Q: The target is a Fic/DOC family protein from Pseudomonadota, possibly a single domain of it, and the design is a 78-residue minibinder.

Target sequence: MASLITADRKRLLAPPKAGPISYRLFELLPMMPRFSVEHVRQRLETTFPTANAAVNLLEDLGILAELTGQKKNRVYSYQAYVELLSR

Starting binder: DLEDLLEDFKALVAIPNLKIKQGIPISEDRLESITEIAQAIIDQIEKDPEFLKKYPDDLELAKSFQKSVKEHLEKQNQ

In silico complex, binder last:
Amino acid sequence: MASLITADRKRLLAPPKAGPISYRLFELLPMMPRFSVEHVRQRLETTFPTANAAVNLLEDLGILAELTGQKKNRVYSYQAYVELLSR
Amino acid sequence: DLEDLLEDFKALVAIPNLKIKQGIPISEDRLESITEIAQAIIDQIEKDPEFLKKYPDDLELAKSFQKSVKEHLEKQNQ
């Protein structure tokens, strides 16, 4: 469990380096099993474009999985972590 | 807040830009998502004379990315 989070944190630090909002989102992921971009916007008290960019970046890094397969009302999860908890 | 967005945008376009140059396939859905983020950046910078002065390179990056995506998608439709 700790090795997953540690490895993923290192990917955020690697070039191209993630910005502060992506870091804050990453640190919240263990406490948010499923969420939308709007949830991130509210939780981090930011704007929708800023939250959307952070979510998209973590998805590109392979940290987040999009669960719904739809263009609107997308739901995301730190799926590797959720699967570890399910064991 | 705009600076937070710009930092993540620079990271977001790094791999897609490389893939476009190398001809490696990228999901159209992914490109559309990043293009929306680029448009939000352009809108925020262009409506504020202070941002235009402060972030000319970031504005160019966002516009250049949109152009690259448009050209890439047009080639796939030919």

Where is the site?

A: Mainly on the target's helical stretches P20 to R24 and P49 to D60, with loop residues K17 to G19, K71 and R74 alongside. The binder faces it with its first two helices. Every structure and effect here is a prediction, and none rests on a binding measurement.

Q: Each step edits the parent sequence, meaning the best design so far. The first is D8E, in helix 1. Binder D8 hydrogen-bonds to target S22 and the G19 backbone. What happens?

A: The modelled interface improves, and D8E is kept. E8 still bonds to target S22, lies against G19 and I21, and bonds to the backbone of I21 and S22. The extra length may seat it better at the start of that target helix.

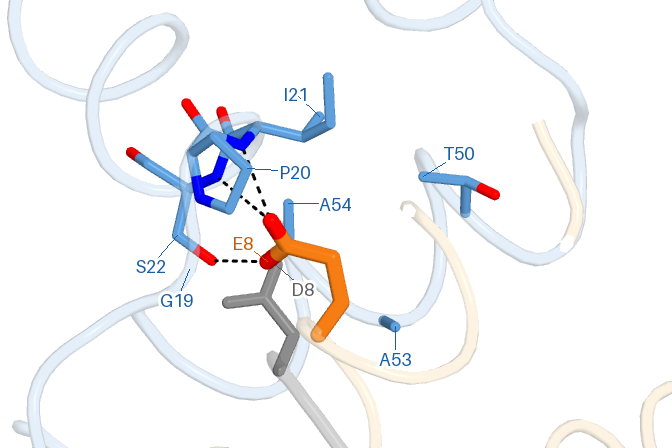
D8E near target G19, I21 and S22, with the old side chain gray, the new one orange and target residues blue. Here and below, any dashes link polar atoms that lie close in one sampled model; the discussion ignores those that don't recur across predictions.

Q: Next is I15M/D29E/I34Y. Binder I15 grazes target P16 and L61, D29 grazes K71 and R74, and I34 grazes N56 and D60.

A: This is a far better predicted binder, and all three edits are carried forward. M15 rests against target D60 and Y34 hydrogen-bonds to it, while E29 remains marginal. Fuller engagement of D60 is a plausible cause, though no edit can be credited individually.

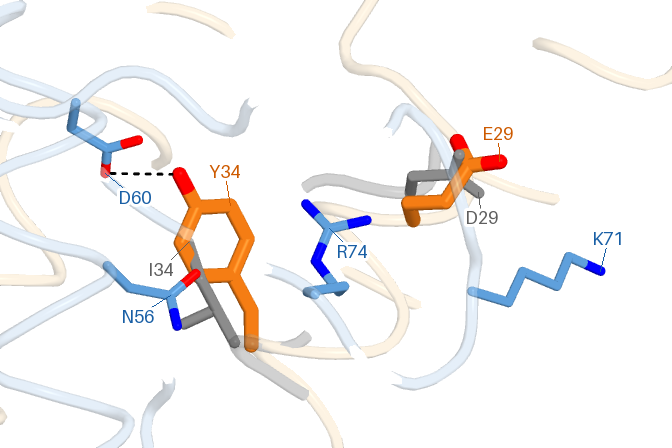
D29E and I34Y with target N56, D60, K71 and R74.

Q: What about E36Q, in helix 2? Binder E36 only brushes target N52.

A: It scores about level with the parent sequence, which stays. Q36 is just as peripheral, so the charge probably matters little here.

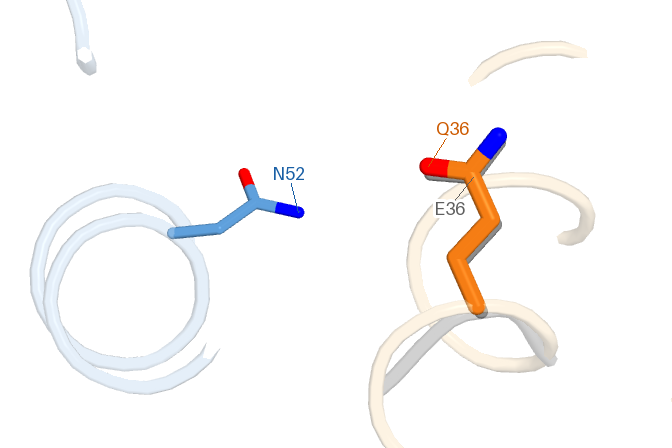
E36Q beside target N52.

Q: And I37A/A40H/H72Y? Binder I37 sits against target N52 and A53, A40 against P49, and H72 has no lasting contact.

A: The modelled interface deteriorates sharply, and the binder shifts. A37 now meets target P49, H40 meets T47, and Y72 stays clear. Binder L5, L12 and M15 each lose a contact. Shrinking one side chain while enlarging its neighbor may spoil how helix 2 lies.

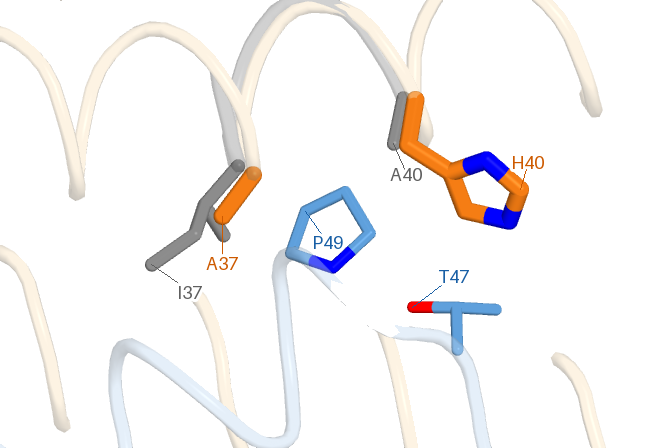
I37A and A40H near target T47 and P49, with the old binder laid onto the new pose.

Q: What does L12S do? Binder L12 nestles among target A53, N56 and L57.

A: It is expected to hurt badly. S12 reaches only A53. A small polar serine presumably cannot cover the largely nonpolar patch that leucine fills.

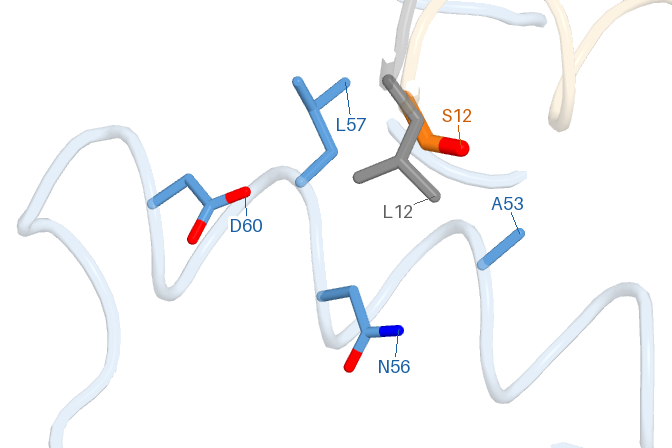
L12S with target A53, N56, L57 and D60.

Q: Now L12S/E36Q/I37A, changing that same leucine, the glutamate near target N52, and the isoleucine on N52 and A53.

A: It scores far below the parent sequence. No reliable pose emerges, so there are no new contacts to describe. L12S is damaging by itself, and trimming I37 probably removes further nonpolar support.

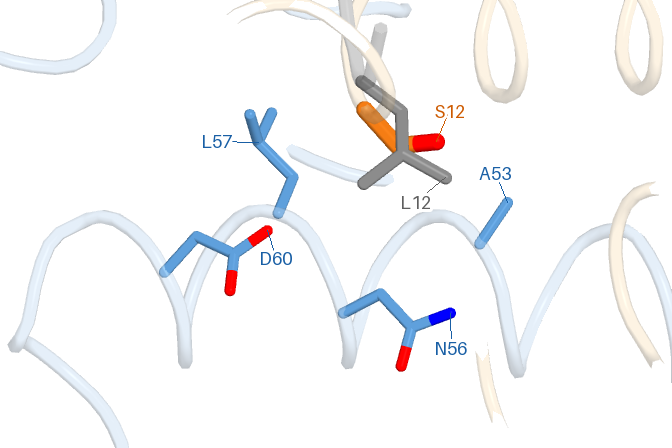
L12S, from the combined edit, with target A53, N56, L57 and D60.

Q: How does R30H fare? Binder R30 forms salt bridges with target E59 and D60, leans on E59, and hydrogen-bonds to the N56 backbone.

A: The design is expected to be a much weaker binder. H30 touches and hydrogen-bonds to all three residues, but the salt bridges vanish and the pose moves. Shorter and mostly uncharged, histidine seems a poor substitute beside this acidic pair.

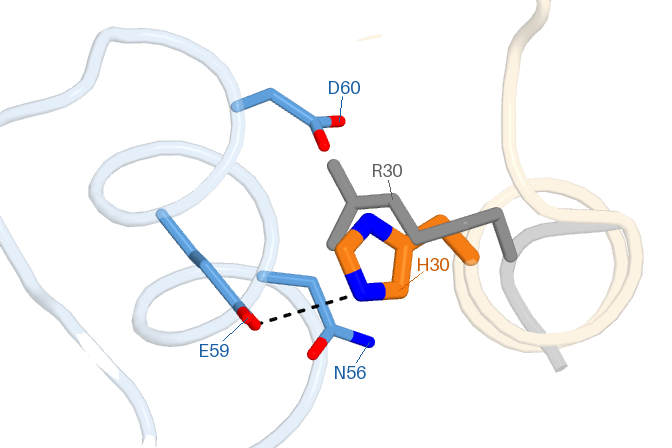
R30H with target N56, E59 and D60, the old binder laid onto the new pose.

Q: Take E7T/Y34D/I37V. Binder E7 rests on target P20, Y34 bonds to D60, and I37 covers N52 and A53.

A: That gives a poorer predicted binder. T7 hardly reaches P20, D34 bonds to target N56 instead of D60, and V37 keeps the isoleucine's partners. Losing the D60 bond while bringing a negative charge nearby may contribute, as may the looser contact with P20.

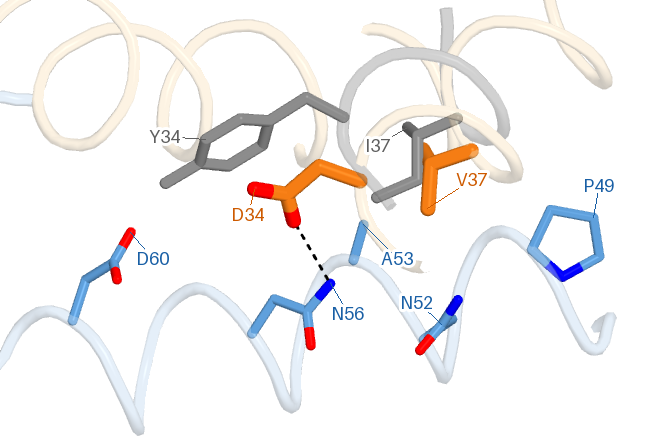
I37V and Y34D with target P49, N52, A53, N56 and D60.

Q: What of E7D/E8S/S33V? Binder E7 touches target P20, E8 bonds to S22 and the I21 and S22 backbone, and S33 skims N52 and N56.

A: The modelled interface is about as good as before, and the parent sequence stands. S8 retains a bond to target S22 and touches A53, D7 becomes marginal, and V33 settles against N56. Gains may offset losses, so glutamate is evidently not the only workable residue at position 8.

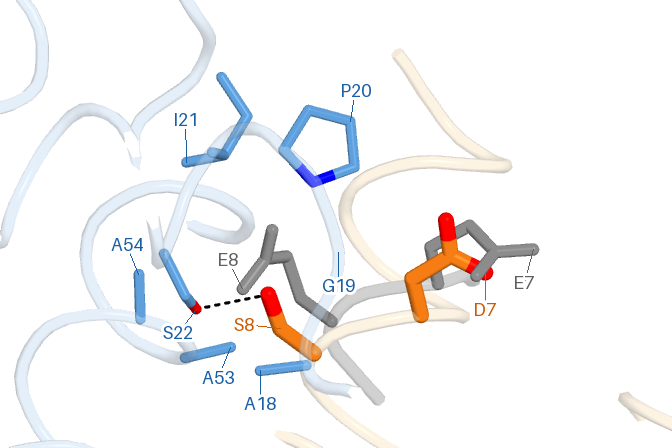
E8S and E7D with target A18 to S22, A53 and A54.

Q: Then D1Y/I37Y. Binder D1 just reaches target T50, and I37 lies on N52 and A53.

A: The pair is expected to hurt considerably. Y1 grazes target E45 to T47, while Y37 spreads over P49, T50 and A53. Binder L5, L12 and M15 lose contacts, suggesting that the bulky ring at 37 displaces helix 1, although that edit is not isolated.

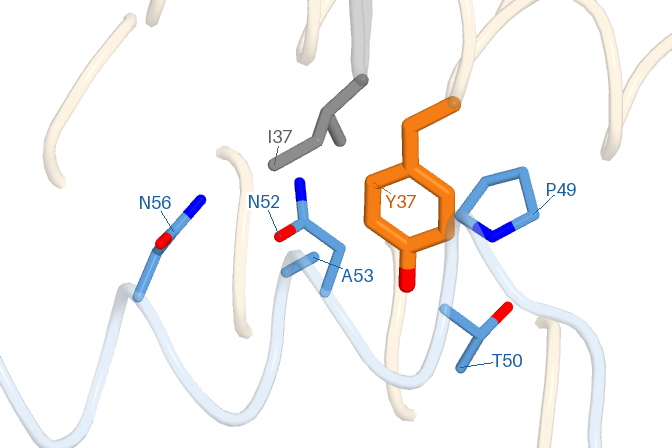
I37Y with target P49, T50, N52, A53 and N56.

Q: And D4I/L12Y/R30K? Binder D4 touches target I21, L12 covers A53, N56 and L57, and R30 pairs with E59 and D60.

A: This one scores well below the parent sequence. I4 stays on I21 and K30 preserves the salt bridges, but Y12 misses L57. Tyrosine may be the wrong shape for leucine's patch, though the other edits could share the blame.

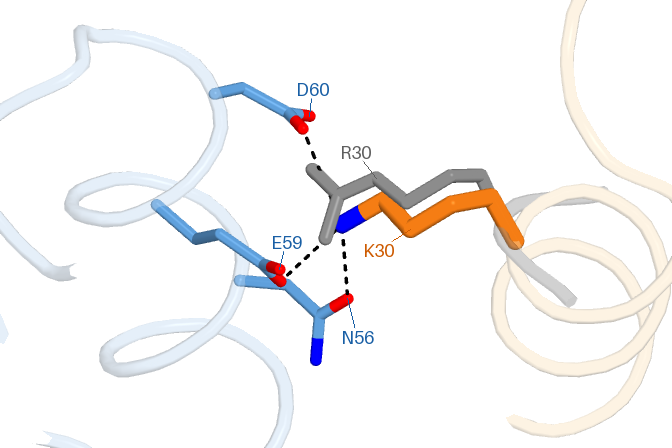
R30K with target N56, E59 and D60.

Q: What follows from S33G/Y34K? Binder S33 lightly contacts target N52 and N56, and Y34 bonds to D60.

A: A much poorer predicted binder, even though K34 forms a salt bridge with D60 and a hydrogen bond to N56. G33 has no stable contact. Glycine may loosen helix 2, or the tyrosine ring may be missed; the contacts cannot settle it.

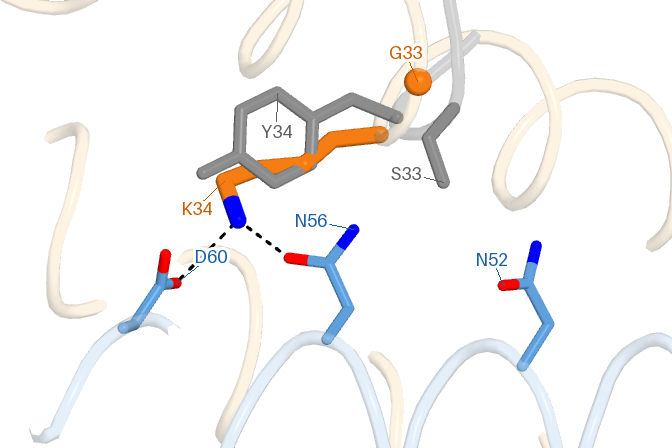
Y34K and S33G with target N52, N56 and D60.

Q: Consider E8V/A11L/I37S. Binder E8 bonds to target I21 and S22, A11 skirts the P16 to G19 loop and L57, and I37 covers N52 and A53.

A: The modelled interface deteriorates. V8 turns to target A53 and L57, L11 lies against P16, A18 and L57, and S37 makes only faint contact. The added nonpolar contact apparently fails to repay the lost hydrogen bonds and isoleucine.

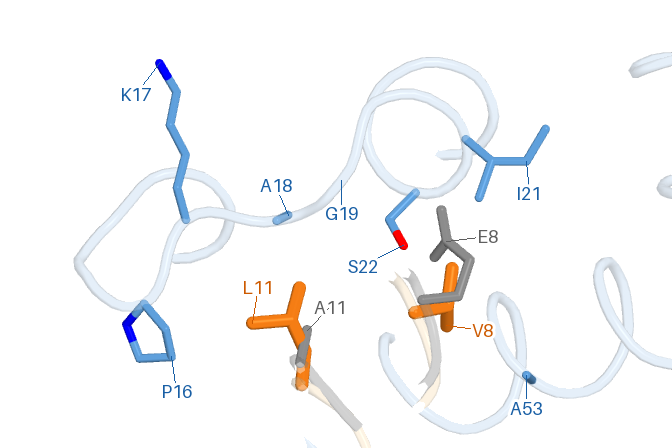
E8V and A11L with target P16 to G19, I21, S22 and A53.

Q: How about P16V? This is the binder's own P16, in helix 1, which scarcely touches target D60.

A: It is expected to be a far weaker binder. V16 is equally marginal, while nearby contacts rearrange and binder L12 leaves target A53. Direct contacts explain little; proline may shape the backbone that positions its neighbors.

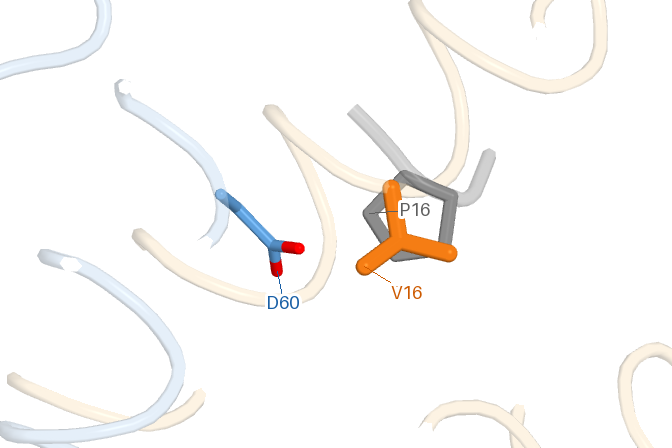
Binder P16V beside target D60.

Q: Next, L5I/E36Q. Binder L5 lies against target P49 and T50, and E36 brushes N52.

A: It scores above the parent sequence, and both edits are adopted. I5 only grazes target I21 and T50, and Q36 has no lasting contact. Elsewhere, binder D4 gains target P20, E8 gains A54 and R30 gains N56. Since E36Q alone changes little, L5I is the likelier cause, perhaps by letting helix 1 settle differently.

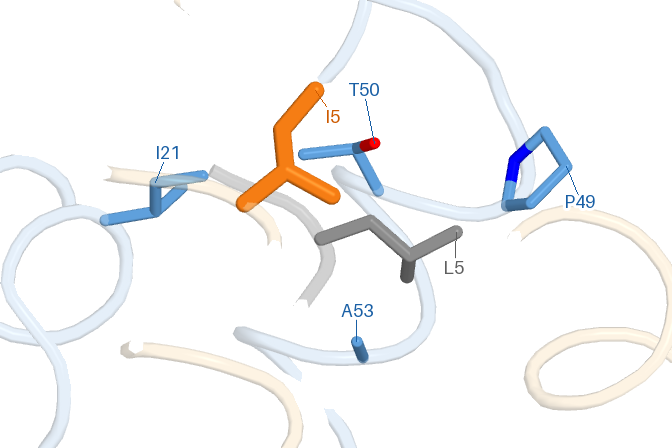
L5I with target I21, P49, T50 and A53.

Q: What does P16E do at that binder proline on the fringe of target D60?

A: The modelled interface deteriorates greatly. E16 brings a negative charge close to D60, and binder L12 and M15 lose target N56 and D60 respectively. Repulsion may contribute, but neutral valine also fares badly, which points to the loss of proline itself.

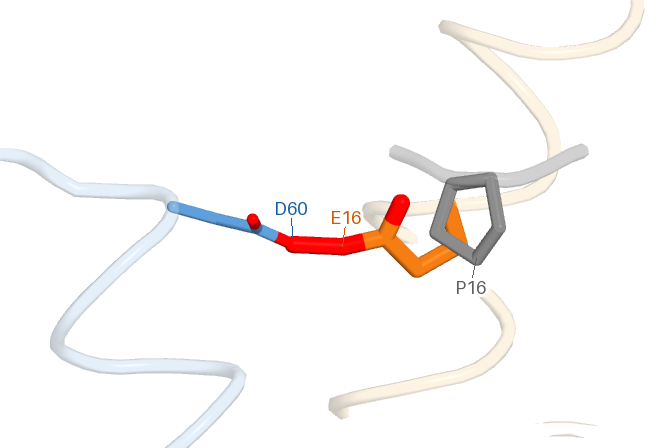
Binder P16E beside target D60.

Q: And E29Q/E32N? In the current parent sequence, binder E29 forms a salt bridge with target R74, and E32 with K71.

A: Together they are expected to hurt a great deal. Q29 still touches R74, but without the salt bridge, and N32 loses steady contact. This basic target loop seems to favor acidic partners, although the two effects are not separated.

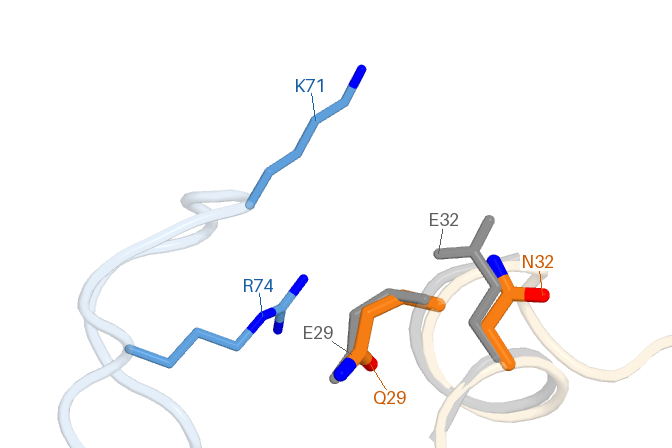
E29Q and E32N with target K71 and R74.

Q: Now E8D/L12S. Binder E8 touches target G19, I21, S22 and A54, bonding to I21 and S22, while L12 covers A53, N56 and L57.

A: The result is a far poorer predicted binder. D8 keeps the hydrogen bonds but loses its packing against S22 and A54, and S12 hardly reaches L57. Given its effect alone, L12S probably accounts for much of the drop.

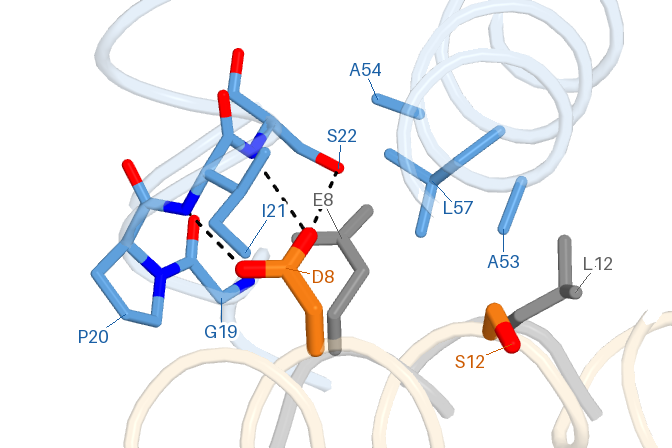
E8D and L12S with target G19 to S22, A53, A54 and L57.

Q: What about A11V/R30K? Binder A11 rests on target A18. R30 lies against N56 and pairs with E59 and D60, with the like-charged R74 close by.

A: It scores far below the parent sequence. V11 touches target K17, A18 and L57, and K30 keeps the salt bridges, yet binder D4, E8 and S33 each lose a contact. Valine may crowd the loop, or lysine may lack arginine's reach and broad tip. Both designs with K30 fare badly, but each carries other edits.

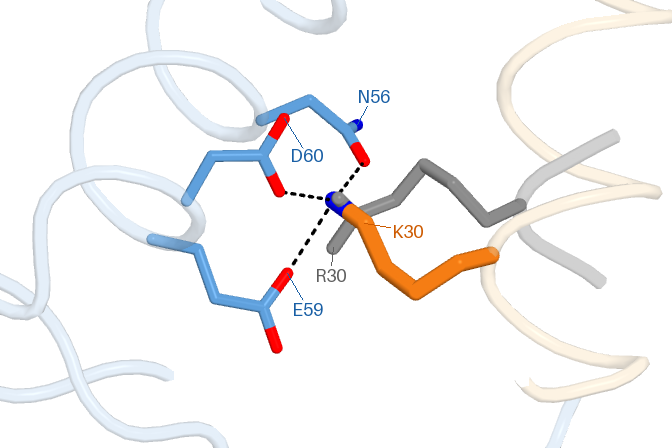
R30K, from the step with A11V, beside target N56, E59 and D60.

Q: Which design comes out best overall?

A: The one carrying L5I/D8E/I15M/D29E/I34Y/E36Q. It is expected to be a much stronger binder than the start, and its interface is predicted with confidence.

Final sequence: DLEDILEEFKALVAMPNLKIKQGIPISEERLESYTQIAQAIIDQIEKDPEFLKKYPDDLELAKSFQKSVKEHLEKQNQ

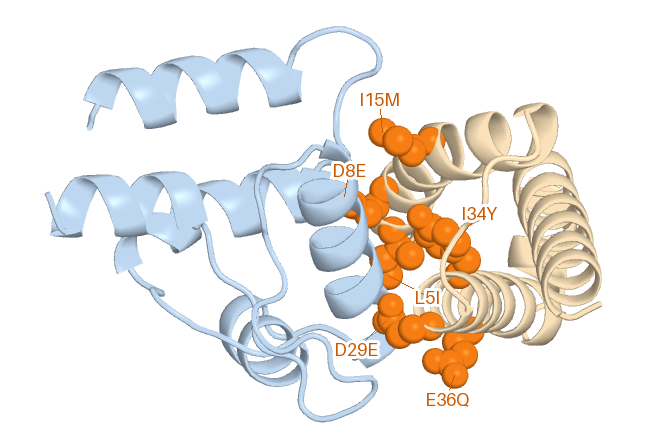
The final complex, with the target pale blue, the binder pale orange and side chains that differ from the start as orange spheres.

Q: So what does this target want from a binder?

A: The predictions favor medium-sized nonpolar side chains at the center: binder L12 on target A53, N56 and L57, and I37 on N52 and A53, with a small A40 against P49. Around target E59 and D60, they favor arginine at binder position 30, supported by M15 and the hydroxyl of Y34. Acidic E29 and E32 suit target R74 and K71. Position 8 does well with a hydrogen-bonding side chain for target S22, glutamate rather than aspartate. Binder P16 is best retained despite its slight contact, isoleucine appears to suit position 5, and position 36 takes glutamate or glutamine.

The clearest things to avoid are serine at 12, histidine at 30, and valine or glutamate at 16. Combined edits also argue against resizing 37, placing tyrosine at 12, using lysine at 30, replacing Y34 with a charged residue, and neutralizing 29 and 32 together.